# Editing a minibinder against a Lokiarchaeota enamine/imine deaminase

Our target is an enamine/imine deaminase from Candidatus Lokiarchaeota: MVKEIISTSNAPKALGPYSQAVKIDKSLYISGQIAIDPKTGDIPEGIEAQTHQIFSNIKAILDSVGFSLSDVVSCDVYMKNLKDFPLMNKIYAEIFDPFCNKSGYPSRATVEVSNIPKGALLEIKTIAIKK

Our starting binder has 86 residues: SERRRELRERREELIEVLRRVIEGQLRKHPEARREVEEAIRLIERGPEGLEEAARRLRELARRGLPSRIVLFDVVDRLRRIRAEAQ

Modelled complex:
């Protein structure tokens, strides 16, 4: 069992006592992503833009170890307000629908939370497993 | 050979992903759909078509269409297949 600490400059840096991601053999544990743009450090306005930015960050981390979106097996979604669920879910479906015939959808939980770091509207924790 | 079969299967998987993008996210974008269809034809040609397919899909993804994240993922996977085919 080989543990690797993963860090790419194409996703937001870990700014605390955590790793951007940890890879153990063929499993990748990606730290919760909020919608920080790694180029500007800003968080875009609105749930749709933030959901897009989160998946861009997740993809960058996947890419850094040769994984793809089709390897994602689990997403935990933490939302500031569940009224935003339909718009979040629209983007989420756009990401995963193309893969569903072969890979199926990732497992998912979606919950409302009191606060998210930096005032973000959502955070997504992701696990991927390479076949 | 077994390796050629594996690489062909990976190409066919990506073609199916692209067809779902056409039918879903690009349903209302006829010019983008045509660009993806052309990329599919290039991928079907075999390893020699993969770099041009990736180039076209990357240019399309840069336009910021709803499919861009998936298209970038396909581009990256096409380039890995090409590198493995040597």
């Amino acid at each position: 069992m080989v543990k690797e600490i993963i860090s790419t400059s194409n996703a937001p840096k870990a700014l605390g006592p955590y790793s951007q991601a940890v890879k153990i053999d063929k499993s990748l544990y990606i730290s919760g992503q909020i919608a920080i743009d790694p180029k500007t450090g800003d968080i875009p306005e609105g749930i749709e833009a933030q959901t897009h930015q989160i998946f861009s960050n997740i993809k960058a981390i996947l890419d850094s170890v040769g994984f793809s979106l089709s390897d994602v097996v689990s997403c935990d979604v933490y939302m500031k307000n569940l009224k935003d669920f339909p718009l979040m879910n629209k983007i989420y479906a756009e990401i995963f629908d193309p893969f569903c015939n072969k890979s199926g959808y990732p497992s998912r939980a979606t919950v409302e939370v009191s606060n998210i770091p930096k005032g973000a509207l959502l955070e997504i924790k992701t696990i991927a497993i390479k076949k | 050979s077994e390796r050629r079969r594996e690489l062909r299967e990976r190409r066919e998987e990506l073609i199916e992903v692209l067809r779902r993008v056409i039918e879903g996210q690009l349903r209302k974008h006829p010019e983008a759909r045509r660009e993806v269809e052309e990329a599919i034809r290039l991928i079907e040609r075999g390893p020699e078509g993969l770099e041009e397919a990736a180039r076209r899909l990357r240019e399309l993804a840069r336009r910021g269409l709803p499919s861009r994240i998936v298209l970038f993922d396909v581009v990256d996977r096409l380039r890995r297949i090409r590198a493995e085919a040597q």

Let's look at the site. One stretch of the target runs from His52 to Leu69, and another from Glu94 to Lys102. The binder's helix 1 lies along the second, while its helix 4 reaches both.

Every structure and binding outcome here comes from computation, not experiment. In each round we edit the best design so far, which we call the template.

## Round 1: p.Phe72Glu

The p.Phe72Glu variant is predicted to bind about as well as the template. On helix 4, the phenylalanine ring rests against the target's Lys59, whereas glutamate only grazes it. The ring appears to contribute little, and the new charge finds no salt bridge. The template stays.

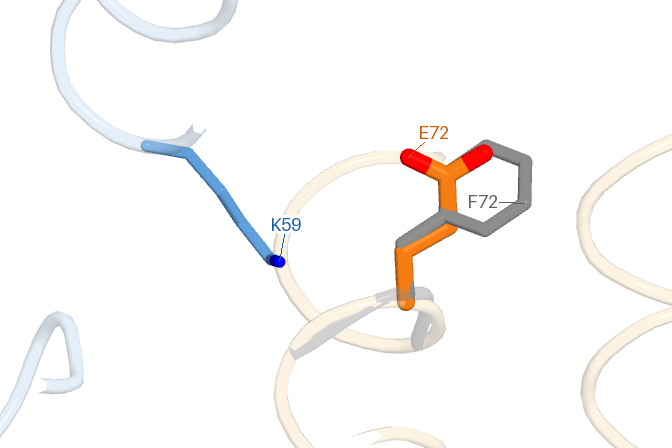
The p.Phe72Glu edit beside target Lys59, with the old side chain gray, the new one orange and the target blue. Only one of the repeated predictions is pictured each time, with dashes for its possible hydrogen bonds; some don't hold up in repeat predictions, and the text doesn't count them.

## Round 2: p.Val70Ile

We expect p.Val70Ile to weaken the complex. Valine, on helix 4, nestles against the target's Ile95, Pro98 and Phe99. Isoleucine adds just one carbon, yet the model can no longer place the binder reliably. This hydrophobic patch may have no room to spare, and we keep valine.

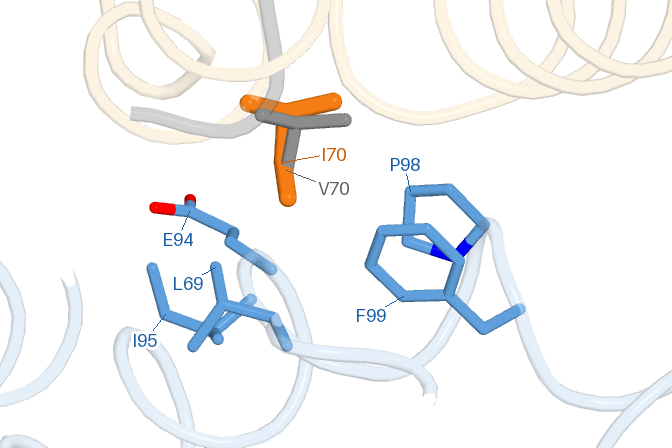
The p.Val70Ile edit with target Leu69, Glu94, Ile95, Pro98 and Phe99.

## Round 3: p.Asp76Ser

For p.Asp76Ser, the computed binding is far stronger than the template's. Aspartate on helix 4 forms a salt bridge with the target's Lys59, but also sits near the target's negative Asp63. Serine hydrogen-bonds to both. A neutral hydroxyl can accept from lysine and donate to aspartate, which probably relieves the repulsion while keeping a polar link. This becomes our template.

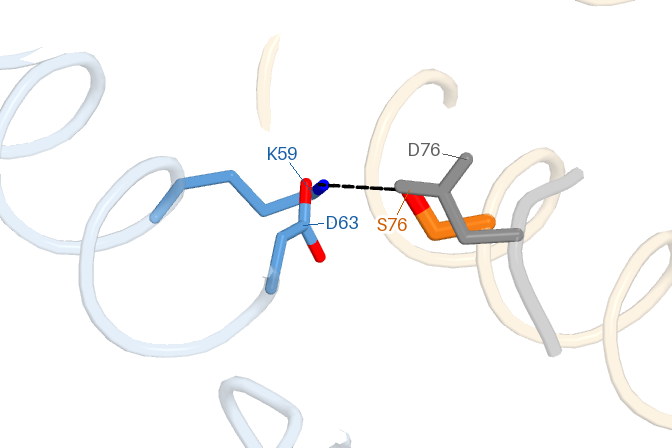
The p.Asp76Ser edit with target Lys59 and Asp63.

## Round 4: p.Val70Trp

In the model, p.Val70Trp looks like a far worse binder. A bulky double ring replaces the valine that fits against the target's Ile95, Pro98 and Phe99, and no dependable arrangement emerges. As with isoleucine, crowding is the likely cause, so we discard it.

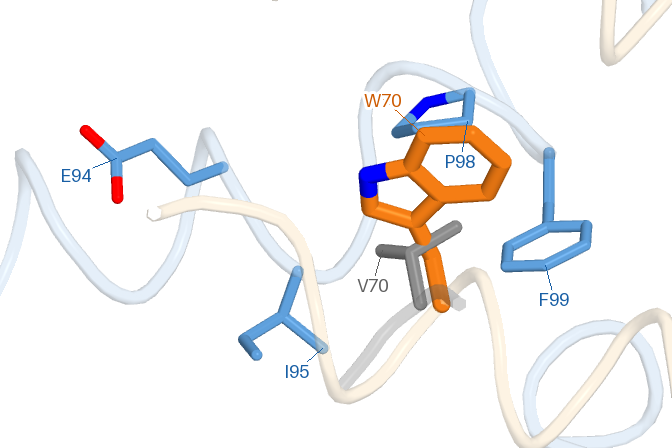
The p.Val70Trp edit with target Glu94, Ile95, Pro98 and Phe99.

## Round 5: p.Val17Ile

The prediction for p.Val17Ile suggests essentially unchanged binding. Both side chains reach from helix 1 to the target's Phe99, so here an extra carbon seems tolerated. The binder's Arg77 also gains a hydrogen bond to target Ser70, without evident benefit. Valine stays.

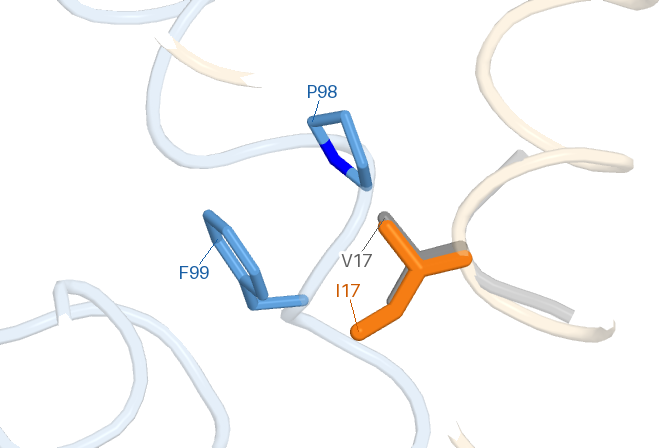
The p.Val17Ile edit with target Pro98 and Phe99.

## Round 6: p.Val21Ile + p.Ile69His + p.Ser76Leu

The p.Val21Ile + p.Ile69His + p.Ser76Leu variant is predicted to be the weaker binder by far. In the template, Val21 touches the target's Pro98, Ile69 meets its Phe55, Ser56 and Ile95, and Ser76 bonds to its Lys59 and Asp63. The variant's placement is uncertain. Histidine brings polarity to a largely greasy spot and leucine cannot make serine's hydrogen bonds, but we cannot single out a culprit. We drop all three.

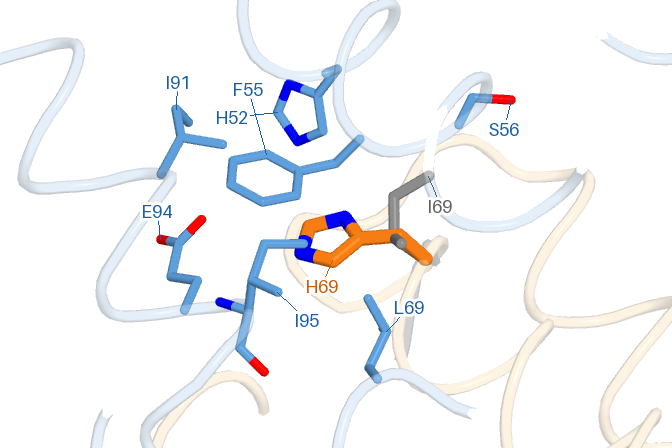
The p.Ile69His edit, with the variant laid onto the earlier design's pose, near target His52, Phe55, Ser56 and Ile95.

## Round 7: p.Arg4Glu

We expect p.Arg4Glu to leave the complex about as stable as before. Neither residue, early in helix 1, makes lasting contact with the target, which probably explains why reversing the charge matters so little. The binder's Glu13 loses touch with target Lys102 at no clear cost. The template stands.

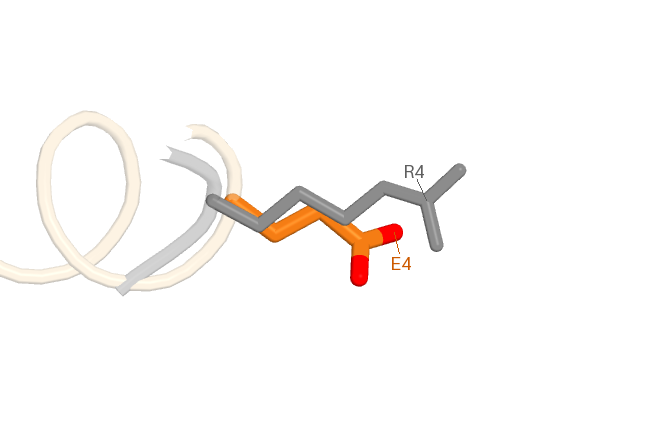
The p.Arg4Glu edit, with no target residue close enough to draw.

## Round 8: p.Val21Ala

With p.Val21Ala, modelled binding is weaker than the template's. Valine extends from helix 1 to the ring of the target's Pro98, and alanine falls short of it. That small hydrophobic contact appears to matter, so we retain valine.

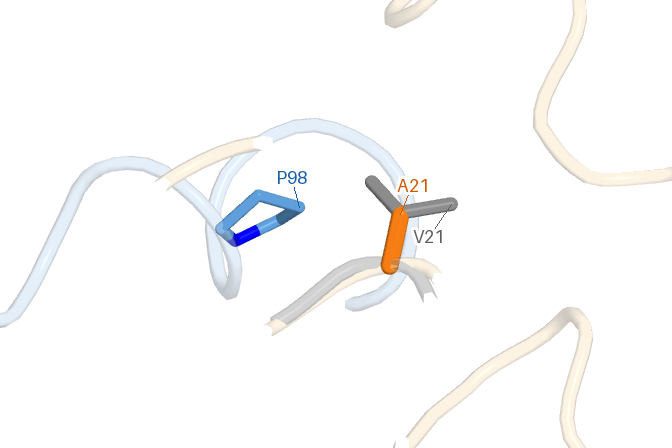
The p.Val21Ala edit beside target Pro98.

## Round 9: p.Gln25Glu

The p.Gln25Glu variant looks like a worse binder in the prediction. Glutamine, on helix 1, lies against the target's Glu94 and hydrogen-bonds to its backbone. Glutamate holds no stable contact, and the binder's Ile69 also loses target Ile95. We have traded a hydrogen-bond donor for a negative charge beside an acidic residue, which plausibly explains the loss. Glutamine remains.

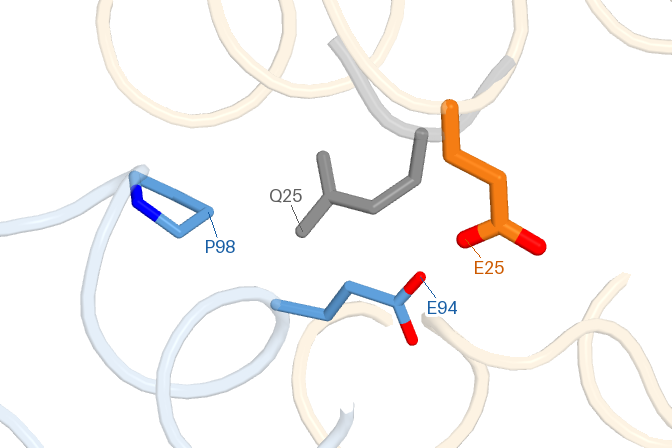
The p.Gln25Glu edit with target Glu94 and Pro98.

## Round 10: p.Glu13Ala + p.Arg20Lys + p.Gln25Lys

Modelling p.Glu13Ala + p.Arg20Lys + p.Gln25Lys suggests poorer binding. All three sit on helix 1. Alanine gives up glutamate's contact with target Lys102, while Lys20 preserves arginine's contacts with target Pro98 and Asn101. Lys25 still touches target Glu94 but lacks the backbone hydrogen bond. Either loss could contribute, and none of these edits goes forward.

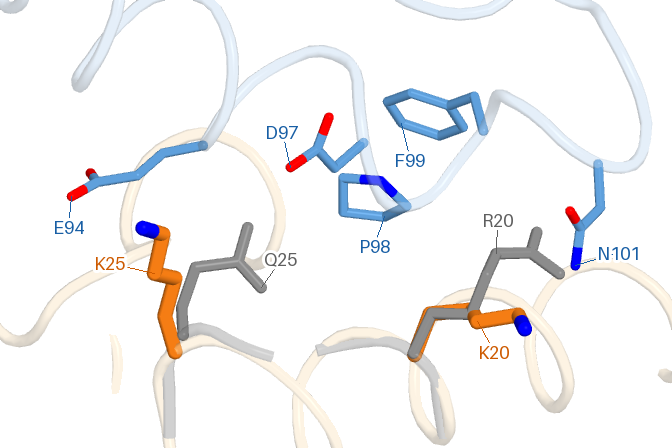
The p.Arg20Lys and p.Gln25Lys edits with target Glu94, Asp97, Pro98, Phe99 and Asn101.

## Round 11: p.Val70Glu

The p.Val70Glu variant is predicted to bind far more weakly than the template. Valine's fit against the target's Ile95, Pro98 and Phe99 gives way to a complex the model cannot settle on. Glutamate is longer, and burying its charge among nonpolar groups is probably costly too. We reject it.

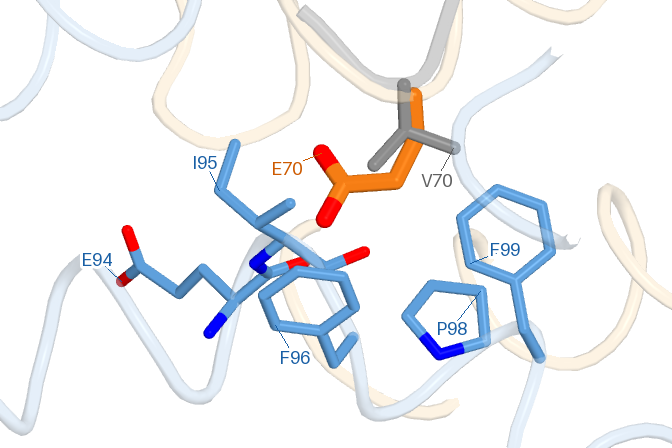
The p.Val70Glu edit, with the variant laid onto the earlier design's pose, near target Ile95, Pro98 and Phe99.

## Round 12: p.Arg20Leu + p.Val21Ile + p.Phe72Tyr

We expect p.Arg20Leu + p.Val21Ile + p.Phe72Tyr to weaken the complex greatly. Leu20 keeps arginine's contact with target Pro98 but loses target Asn101. Ile21 meets Pro98 as valine does, and Tyr72 leans on target Lys59, which phenylalanine only brushes in this template. Losing arginine's polar reach may hurt, but these modest changes do not fully explain so large a drop. The template stays.

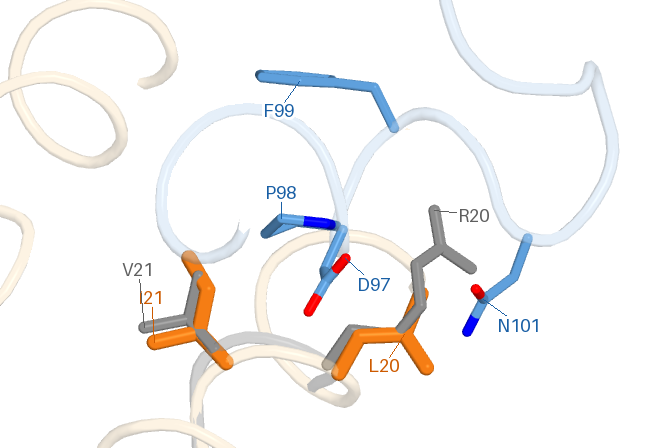
The p.Arg20Leu and p.Val21Ile edits with target Asp97, Pro98, Phe99 and Asn101.

## Round 13: p.Phe72Lys

For p.Phe72Lys, computed binding is about as strong as the template's. Lysine makes fuller contact with the target's Lys59 than phenylalanine does, with no apparent gain. Since glutamate is also neutral here, this position seems indifferent to charge. We keep phenylalanine.

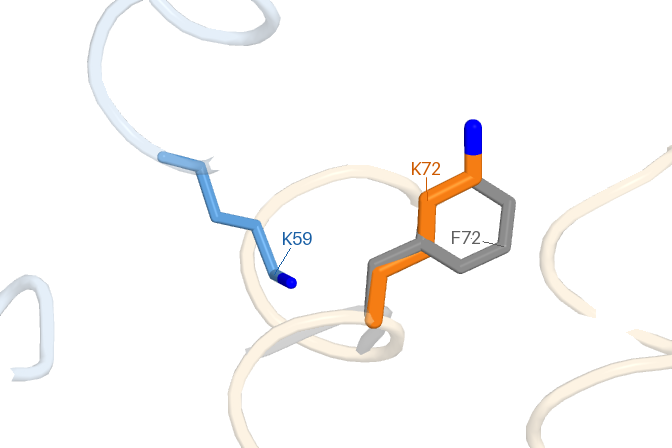
The p.Phe72Lys edit beside target Lys59.

## Round 14: p.Arg77Gln

In the model, p.Arg77Gln looks like a better binder. Arginine on helix 4 simply rests against Ser68 in a target loop, whereas glutamine also hydrogen-bonds to it. The binder's Asp73 gains its own bond to Ser68 and is no longer close to target Asp63, and the binder's Ile69 now reaches target Lys59. The shorter amide seems to let the helix seat better. This is our new template.

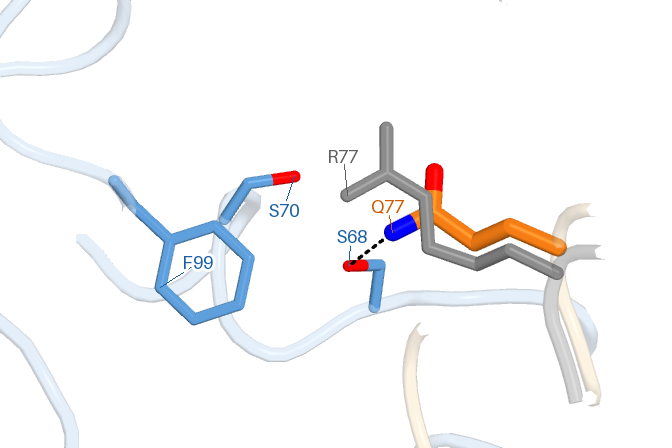
The p.Arg77Gln edit with target Ser68, Ser70 and Phe99.

## Round 15: p.Pro66Thr

The prediction for p.Pro66Thr suggests poorer binding. This proline, in a binder loop, lightly touches the target's His52 and Glu94, and threonine grazes only Glu94. Such faint contacts explain little; proline's rigidity may help position helix 4. We keep it.

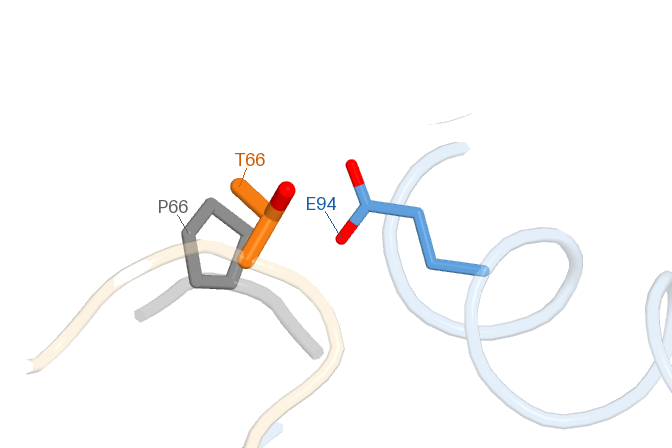
The p.Pro66Thr edit beside target Glu94.

## Round 16: p.Glu13Ser + p.Gln25Glu + p.Val70Thr

The p.Glu13Ser + p.Gln25Glu + p.Val70Thr variant is predicted to be the weaker binder. Ser13 hardly reaches target Lys102, and Glu25 trades the backbone hydrogen bond for like-charge proximity to target Glu94. Thr70 keeps target Pro98 and Phe99, and hydrogen-bonds to the backbone of Ile95 in place of valine's nonpolar contact. Elsewhere, binder Asp73 nears target Asp63 again, and binder Ile69 loses target Lys59. Glu25 is unfavorable alone in round 9, so we cannot judge the other two. None is kept.

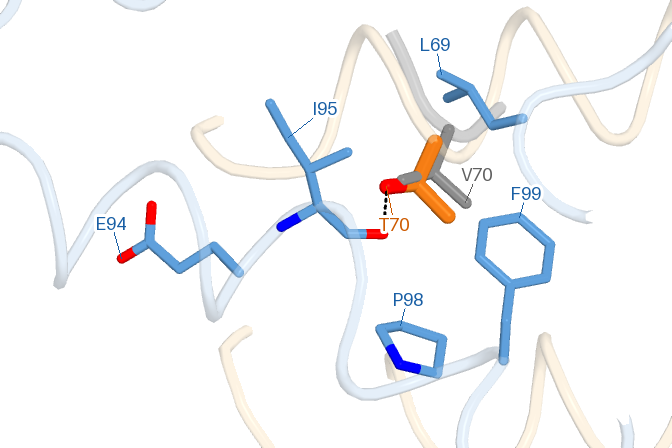
The p.Val70Thr edit with target Leu69, Glu94, Ile95, Pro98 and Phe99.

## Round 17: p.Ile69Arg

We expect p.Ile69Arg to weaken the complex severely. Isoleucine, on helix 4, tucks among the target's His52, Phe55, Ser56, Lys59 and Ile95. With arginine, no trustworthy pose is found. A long, positive side chain probably suits neither the nonpolar surfaces nor the nearby lysine. Isoleucine stays.

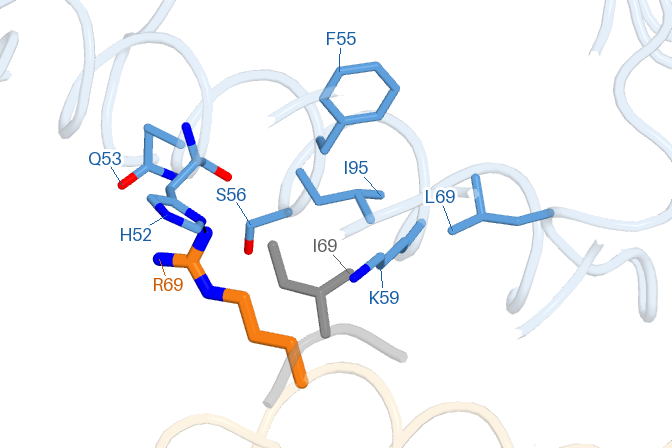
The p.Ile69Arg edit with target His52, Phe55, Ser56, Lys59 and Ile95.

## Round 18: p.Val17Met

With p.Val17Met, modelled binding is far weaker than the template's. Methionine keeps valine's contact with target Phe99 and adds Pro98. But binder Arg20 loses its hydrogen bond to the backbone of target Asp97, binder Ile69 leaves target Lys59, and binder Asp73 approaches target Asp63. Unlike compact isoleucine, the longer chain may shift the whole interface. We keep valine.

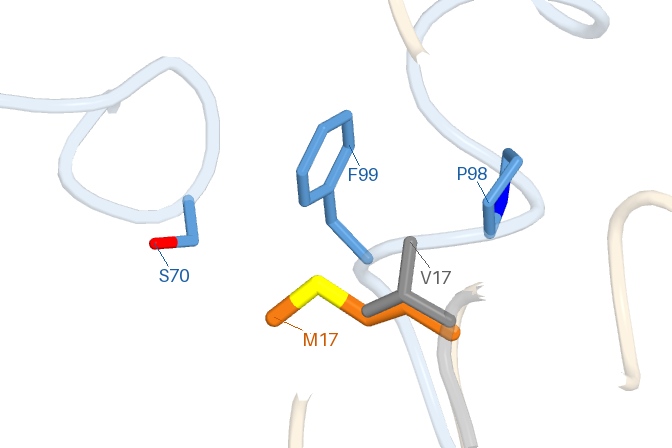
The p.Val17Met edit with target Ser70, Pro98 and Phe99.

## Round 19: p.Glu13Asp + p.Gln25Asn + p.Phe72Glu

The p.Glu13Asp + p.Gln25Asn + p.Phe72Glu variant looks like a better binder in the prediction. Asp13 keeps the contact with target Lys102 and adds a salt bridge. Asn25 preserves both the contact with target Glu94 and the hydrogen bond to its backbone, and Glu72, like phenylalanine, only skims target Lys59. The salt bridge is an attractive explanation, and Glu72 alone is neutral in round 1, but we cannot credit any one edit. All three go forward.

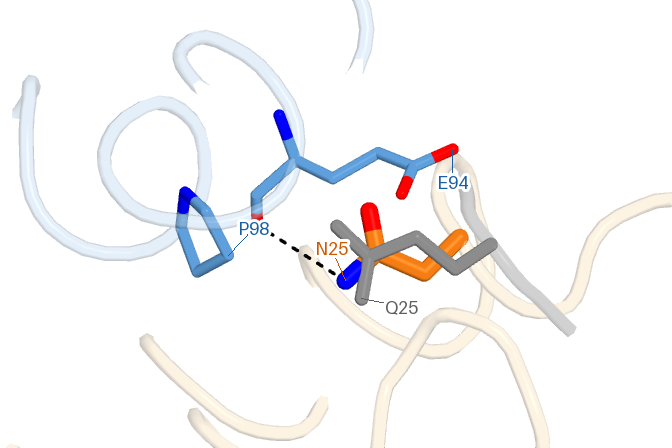
The p.Gln25Asn edit with target Glu94 and Pro98.

## The final design

That last variant is our best overall: SERRRELRERREDLIEVLRRVIEGNLRKHPEARREVEEAIRLIERGPEGLEEAARRLRELARRGLPSRIVLEDVVSQLRRIRAEAQ

It carries p.Glu13Asp + p.Gln25Asn + p.Phe72Glu + p.Asp76Ser + p.Arg77Gln. It is predicted to bind far better than the starting design, and its interface is modelled with confidence.

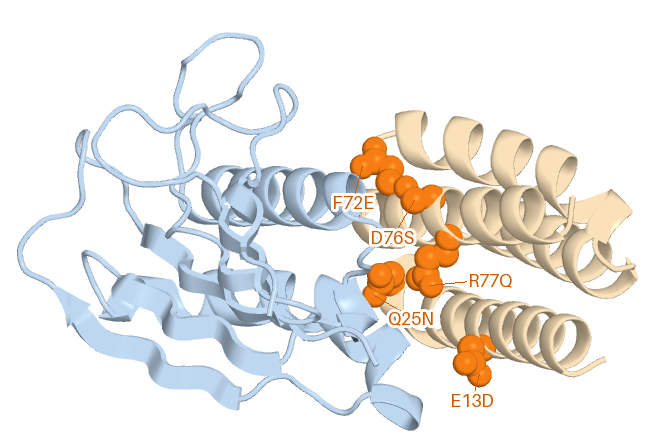
The final complex, with the target pale blue, the binder pale orange and side chains that differ from the start as orange spheres.

## What this target wants

The predictions favor a snug hydrophobic center. Binder Val17, Val21 and Val70 cover the target's Ile95, Pro98 and Phe99, while binder Ile69 fits beside the target's His52 and Phe55. Position 70 prefers valine even to isoleucine, position 17 accepts either, and position 21 needs more than alanine.

Around that center, they favor short, neutral hydrogen-bonding side chains: Ser76 between target Lys59 and Asp63, Gln77 at target Ser68, and an amide at position 25 for the backbone of target Glu94. The best design also pairs Asp13 with target Lys102 and keeps Arg20 bonded to target Asp97 and Asn101, though neither is tested alone. Binder Pro66 is worth retaining, while positions 4 and 72 appear forgiving.

Finally, the predictions argue against extra bulk at position 70, a long side chain at 17, charge at 69 or 70, and acidic residues facing the target's Asp63 or Glu94.